Engineer: The target is small, acid-soluble spore protein I from Bacilli: MNFQIRQAITSNVQGDSAAEFRDTVEDAIERGDEHLLPGLGVFLEKWWNTSSPDEQQQFTEKLSKAFQN

Our starting minibinder is: NVPRTELHIDVVIFILVRLARKYRKAARRLRETSDGGEARRLRRKLRELKRDYAENARLKRLLEEELARDEEEDRRRNQ

How does it sit?

Analyst: It has no reliable placement on the target. All structures and binding outcomes here are computed estimates, with nothing measured.

Engineer: How does L59→I, in the binder's second helix, change predicted affinity?

Analyst: It probably leaves it unchanged. Neither version docks convincingly, so the start remains the working design.

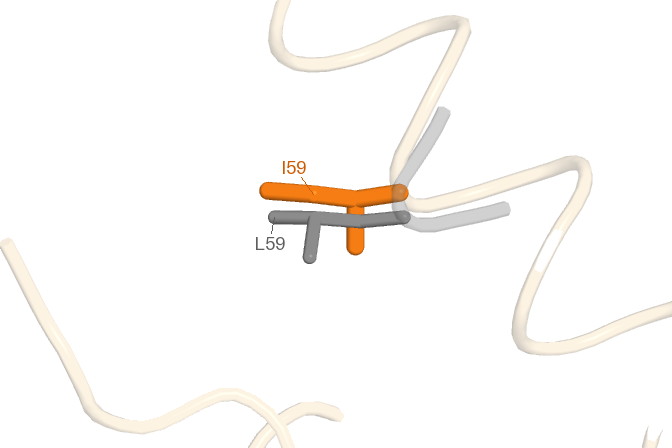
L59→I, with the old side chain gray and the new orange; target residues, blue elsewhere, are too distant to appear. Only one of the repeated predictions is pictured each time, with dashes for its possible hydrogen bonds; only those that persist from model to model count as bonds in the text.

Engineer: R18, in the binder's first helix, has no dependable contacts. Is my colleague right to expect poorer binding from R18→D?

Analyst: No, predicted binding is far stronger, and this becomes the working design. D18 hydrogen-bonds to target N12 and T24. A short acceptor seems to suit that polar pair, despite the like charge on target D16 nearby.

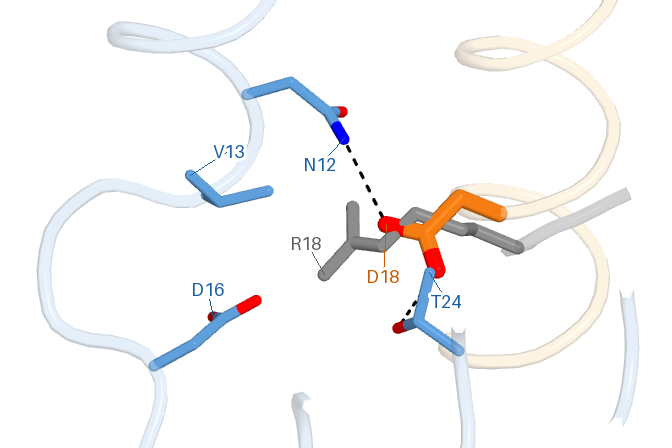
R18→D with target N12, V13, D16 and T24.

Engineer: Binder L62 rests against target M1. Does L62→I destabilize the modelled association?

Analyst: Yes, greatly. Isoleucine still touches M1, so the contacts don't explain the loss.

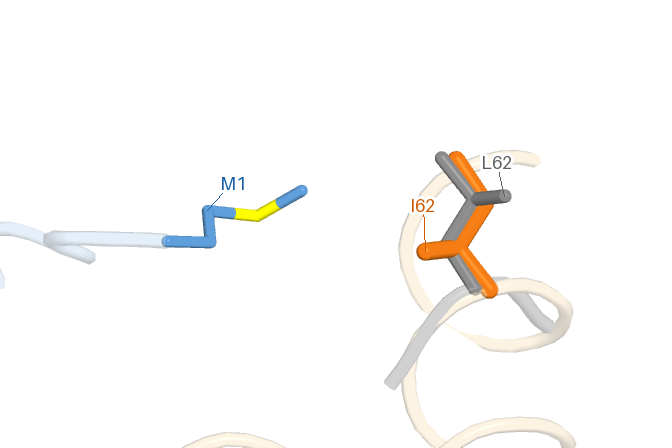
L62→I beside target M1.

Engineer: Binder D10 hydrogen-bonds to target H35 and touches P38, while binder V17 meets target R31 and L36. What does D10→L/V17→M do to affinity?

Analyst: Predicted affinity falls sharply, and the placement becomes uncertain. Leucine cannot keep that hydrogen bond, though the longer methionine could also be responsible.

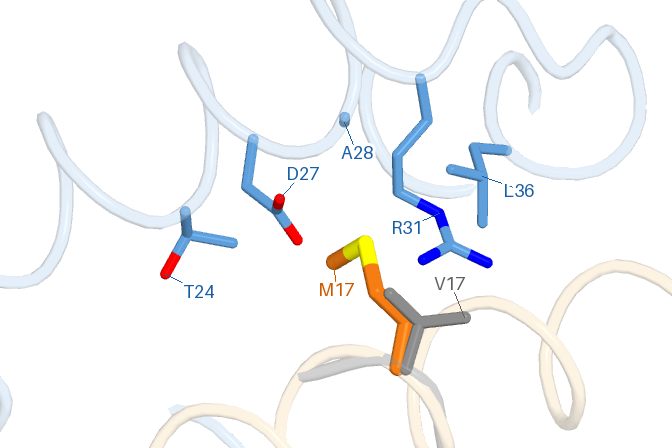
V17→M with target T24, D27, A28, R31 and L36.

Engineer: Binder I15 lies against target A8, I9 and N12, and binder L19 grazes N12. Is I15→M/L19→V weaker, as my colleague expects?

Analyst: Yes, it is predicted to be much weaker, with no settled docking. Flexible methionine may fit that patch less well than branched isoleucine, but neither substitution is isolated.

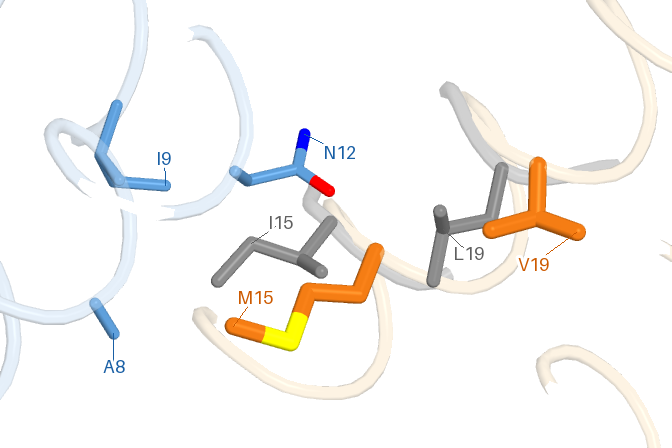
I15→M/L19→V with target A8, I9 and N12.

Engineer: Binder K45 makes no consistent target contact. Does K45→R loosen the modelled complex?

Analyst: No, stability is about the same. Arginine keeps the charge and also finds no lasting partner, so K45 stays.

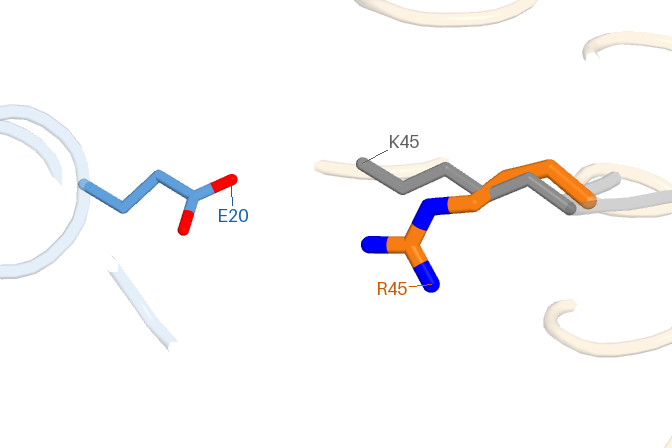
K45→R with target E20.

Engineer: How does I15→Y, at the contact with target A8, I9 and N12, affect affinity?

Analyst: It is predicted to lower it greatly, leaving no trustworthy pose. The aromatic ring is probably too bulky against that target helix.

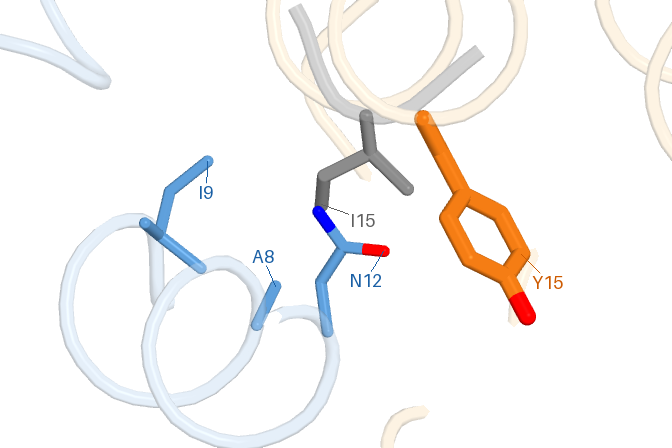
I15→Y with target A8, I9 and N12.

Engineer: Binder L62 touches target M1, while binder E71 has no regular partner. My colleague expects L62→E/E71→I to weaken binding. Do you agree?

Analyst: No, predicted binding strengthens, and both enter the working design. E62 still touches M1, I71 stays unengaged, and binder D18 now also nestles against target T24. These contacts don't reveal which substitution helps.

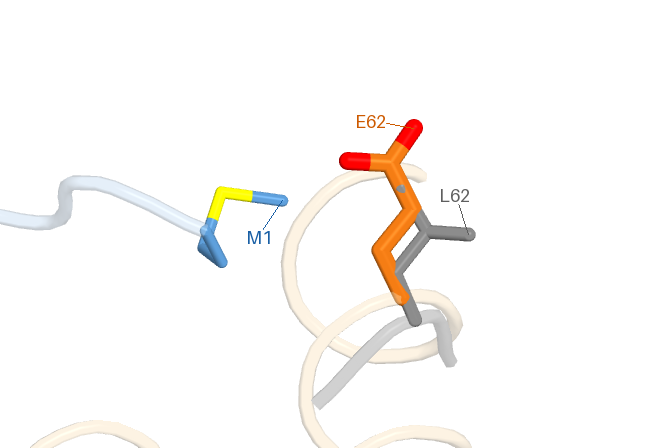
L62→E beside target M1.

Engineer: Binder L59 now meets target M1 and F3, and binder E62 meets M1. Does L59→I/E62→L make the association less stable?

Analyst: No, it is predicted to become more stable, and both carry forward. They keep their partners, while binder L63 gains target F3 and binder E66 hydrogen-bonds to the M1 backbone. The second helix may sit better against this hydrophobic loop. L59→I made no clear difference earlier, but that design lacked a defined pose, so credit remains open.

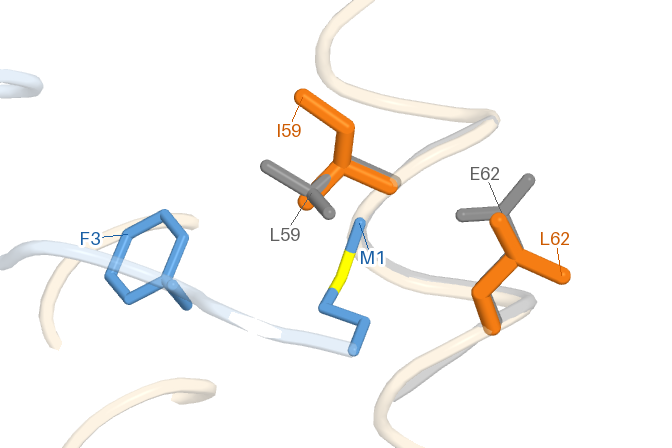
L59→I/E62→L with target M1 and F3.

Engineer: Binder D10 engages target H35 and P38. Binder R21 lies along target D23 and D27 and hydrogen-bonds to T24. How does D10→G/R21→V change affinity?

Analyst: Computed affinity drops steeply, and the binder shifts. G10 only brushes target H35 and L36, while V21 meets target E20 and D23. A new salt bridge from binder R24 to target D27 apparently cannot offset the lost hydrogen bonds and packing. Glycine may also loosen the helix.

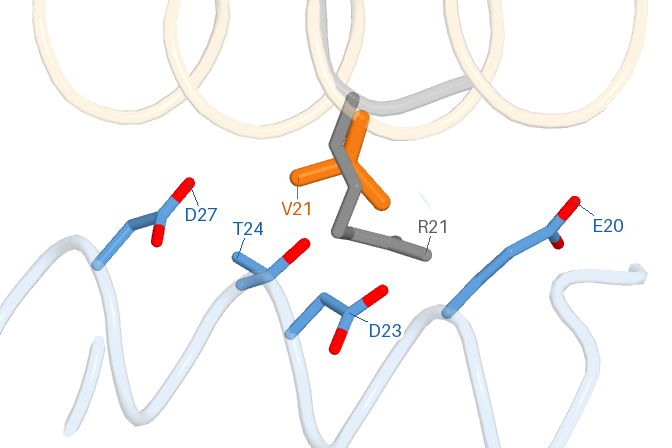
R21→V with target E20, D23, T24 and D27, the old binder overlaid on the new pose.

Engineer: Binder L7 touches target I5 and P38, and binder F14 sits among target I9, T24, L36, G39, L40 and F43. Would L7→Y/F14→Y bind more poorly, as my colleague predicts?

Analyst: Yes, far more poorly in the predictions, with no credible placement. A hydroxyl may be costly to bury in F14's largely hydrophobic pocket, though Y7 could contribute.

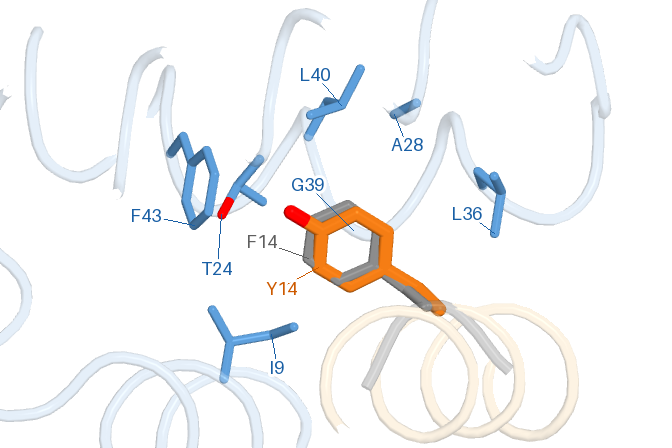
F14→Y with target I9, T24, A28, L36, G39, L40 and F43.

Engineer: Binder V12 touches target F3, and binder E66 bonds to the target's M1 backbone. Does V12→M/E66→M destabilize the modelled complex?

Analyst: Yes, plainly, though less than the previous step. Neither methionine holds a target contact, and neighbouring packing on M1 and F3 is lost, suggesting a looser grip on that loop.

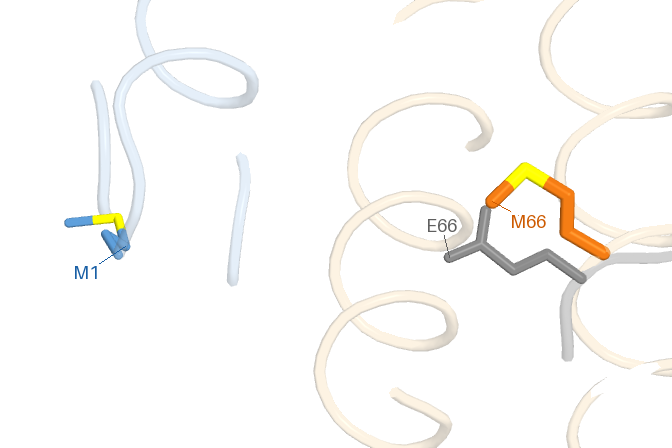
E66→M beside target M1.

Engineer: Binder L7 meets target I5 and P38, and binder D18 bonds to target N12 and T24. What happens to affinity with L7→W/D18→T?

Analyst: The predicted loss is large. W7 keeps only I5, and T18 scarcely reaches either partner. Threonine may be too short to bridge them, but tryptophan could share the blame.

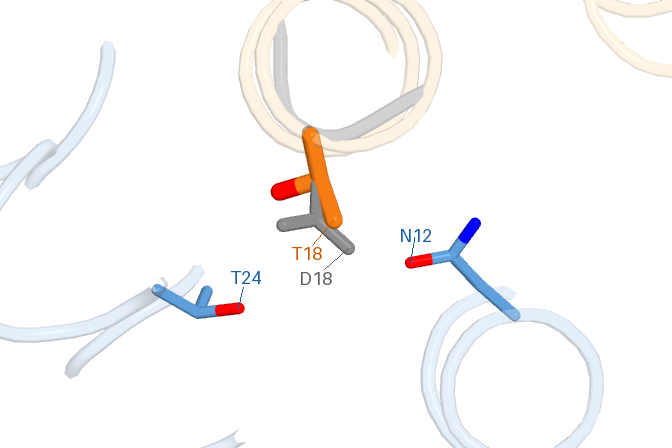
D18→T with target N12 and T24.

Engineer: I15→L/E66→N alters the contacts with target A8, I9 and N12 and with the M1 backbone. My colleague expects weaker binding. Your opinion?

Analyst: The predictions agree: it is far weaker, with no dependable pose. Every variant replacing I15 fares badly, suggesting that its shape matters, although the E66 hydrogen bond is also at stake here.

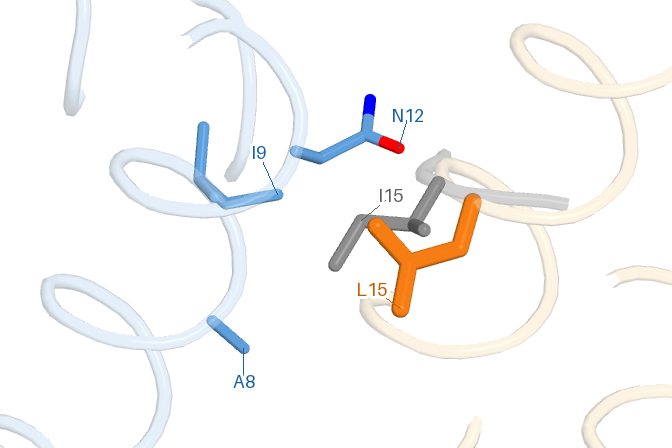
I15→L with target A8, I9 and N12.

Engineer: Binder D10 engages target H35 and P38, and binder F14 fills the hydrophobic pocket. Is the modelled association less stable with D10→H/F14→S?

Analyst: Yes, much less. H10 still hydrogen-bonds to H35, but S14 retains only target L36. A mostly emptied pocket is the likelier cause, though this step cannot separate the two.

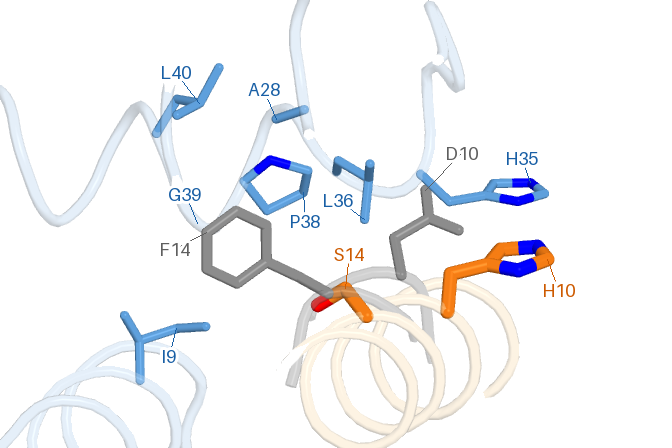
D10→H/F14→S with target I9, A28, H35, L36, P38, G39 and L40.

Engineer: Binder K22 forms a salt bridge with target D16, and binder L63 covers target M1 and F3. How does K22→R/L63→R affect affinity?

Analyst: It is expected to lower it severely, and docking becomes unreliable. R22 preserves the charge, so I suspect R63, which brings charge to a hydrophobic contact, but either could matter.

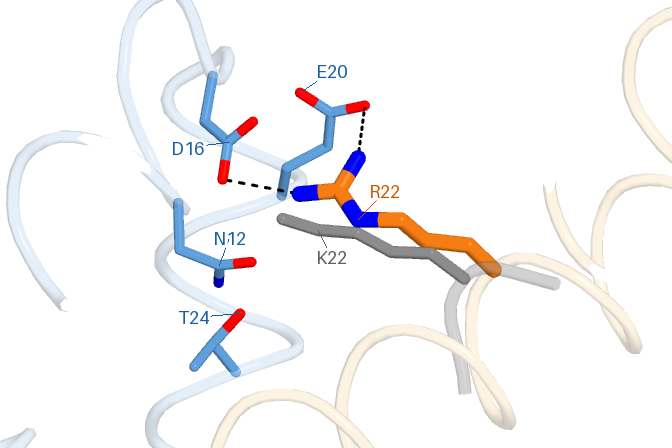
K22→R with target N12, D16, E20 and T24.

Engineer: F14→I changes only the residue in the pocket around target L36 and L40. Is my colleague right to predict poorer binding?

Analyst: Yes, modelled binding is far poorer, without a convincing pose. Hydrophobicity alone seems insufficient, and the pocket probably needs phenylalanine's reach and flat ring.

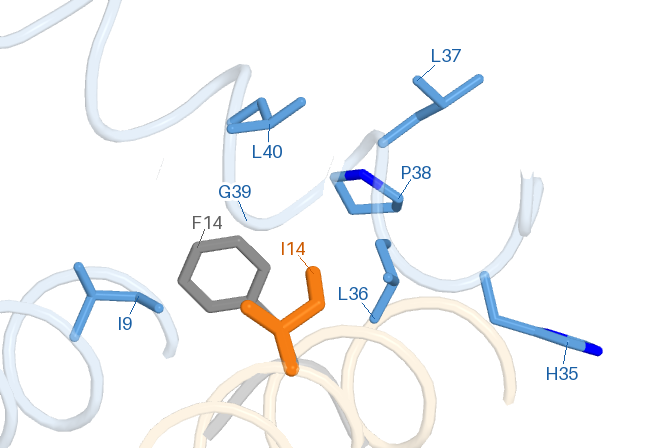
F14→I overlaid on the earlier pose, with target I9, H35, L36, L37, P38, G39 and L40.

Engineer: Binder H8 touches target F3 and I5, and binder D18 links target N12 and T24. Does H8→W/D18→E reduce predicted stability?

Analyst: Yes, greatly. W8 keeps both partners, while E18 holds T24 but loses N12 and stays near target D16. Some second-helix contacts with target M1 and F3 also disappear. Glutamate may be too long, or tryptophan may crowd that loop.

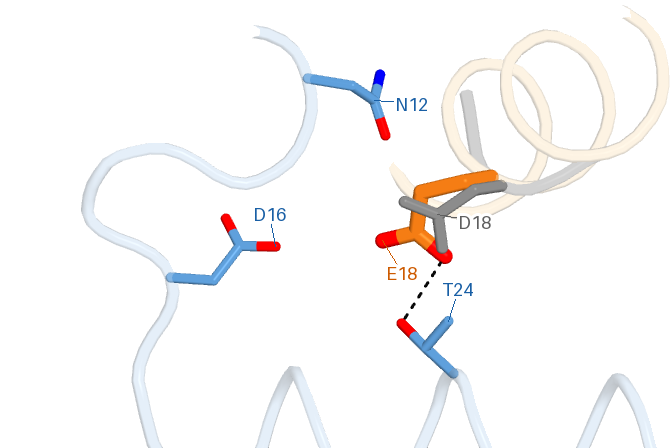
D18→E with target N12, D16 and T24.

Engineer: With binder L7 against target I5 and P38, and binder F14 in its pocket, how does L7→V/F14→M change affinity?

Analyst: Predicted affinity is far lower. V7 only skims its partners, and M14 keeps target L36, G39, L40 and F43 but loses I9 and T24. Both may underfill their sites.

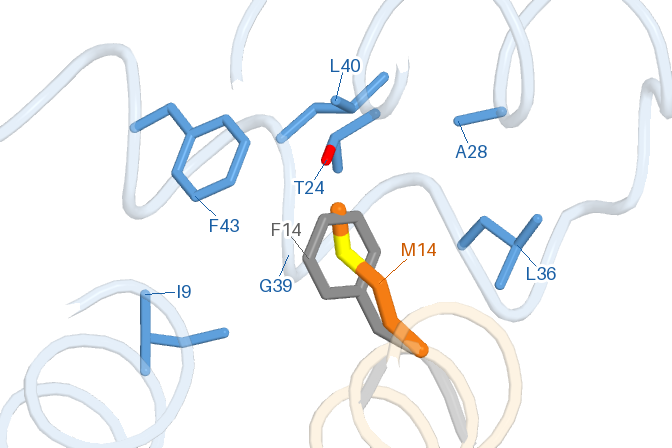
F14→M with target I9, T24, A28, L36, G39, L40 and F43.

Engineer: Which design ranks best overall?

Analyst: The working design with R18→D/L59→I/E71→I, predicted to bind far better than the start: NVPRTELHIDVVIFILVDLARKYRKAARRLRETSDGGEARRLRRKLRELKRDYAENARIKRLLEEELARDIEEDRRRNQ

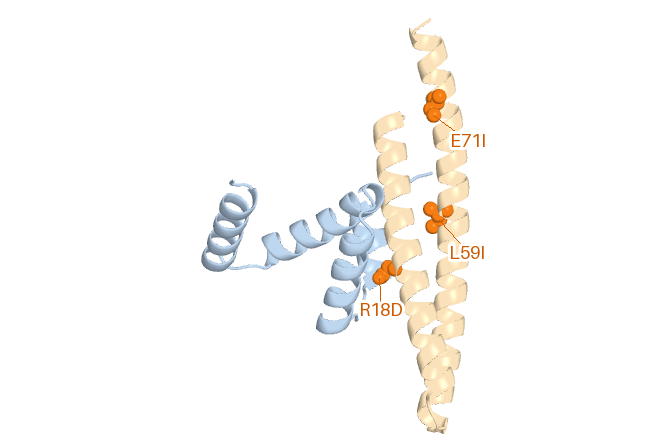
The final complex, with the target pale blue, the binder pale orange and side chains differing from the start as orange spheres.

Engineer: What does this target want from a binder?

Analyst: The predictions favor a first helix with phenylalanine at 14 in the hydrophobic pocket, isoleucine at 15 against target A8, I9 and N12, and aspartate at 18 bridging target N12 and T24. Single substitutions support all three. Binder L7, D10, R21 and K22 add packing and polar contacts, though their evidence comes from paired changes. On the second helix, the predictions favor hydrophobic I59, L62 and L63 around target M1 and F3, with binder E66 accepting a backbone hydrogen bond.

They disfavor shrinking the side chain or adding polarity at 14, reshaping 15, arginine at 18 and isoleucine at 62. Less certainly, they also argue against other replacements of D18 and against charge at 63.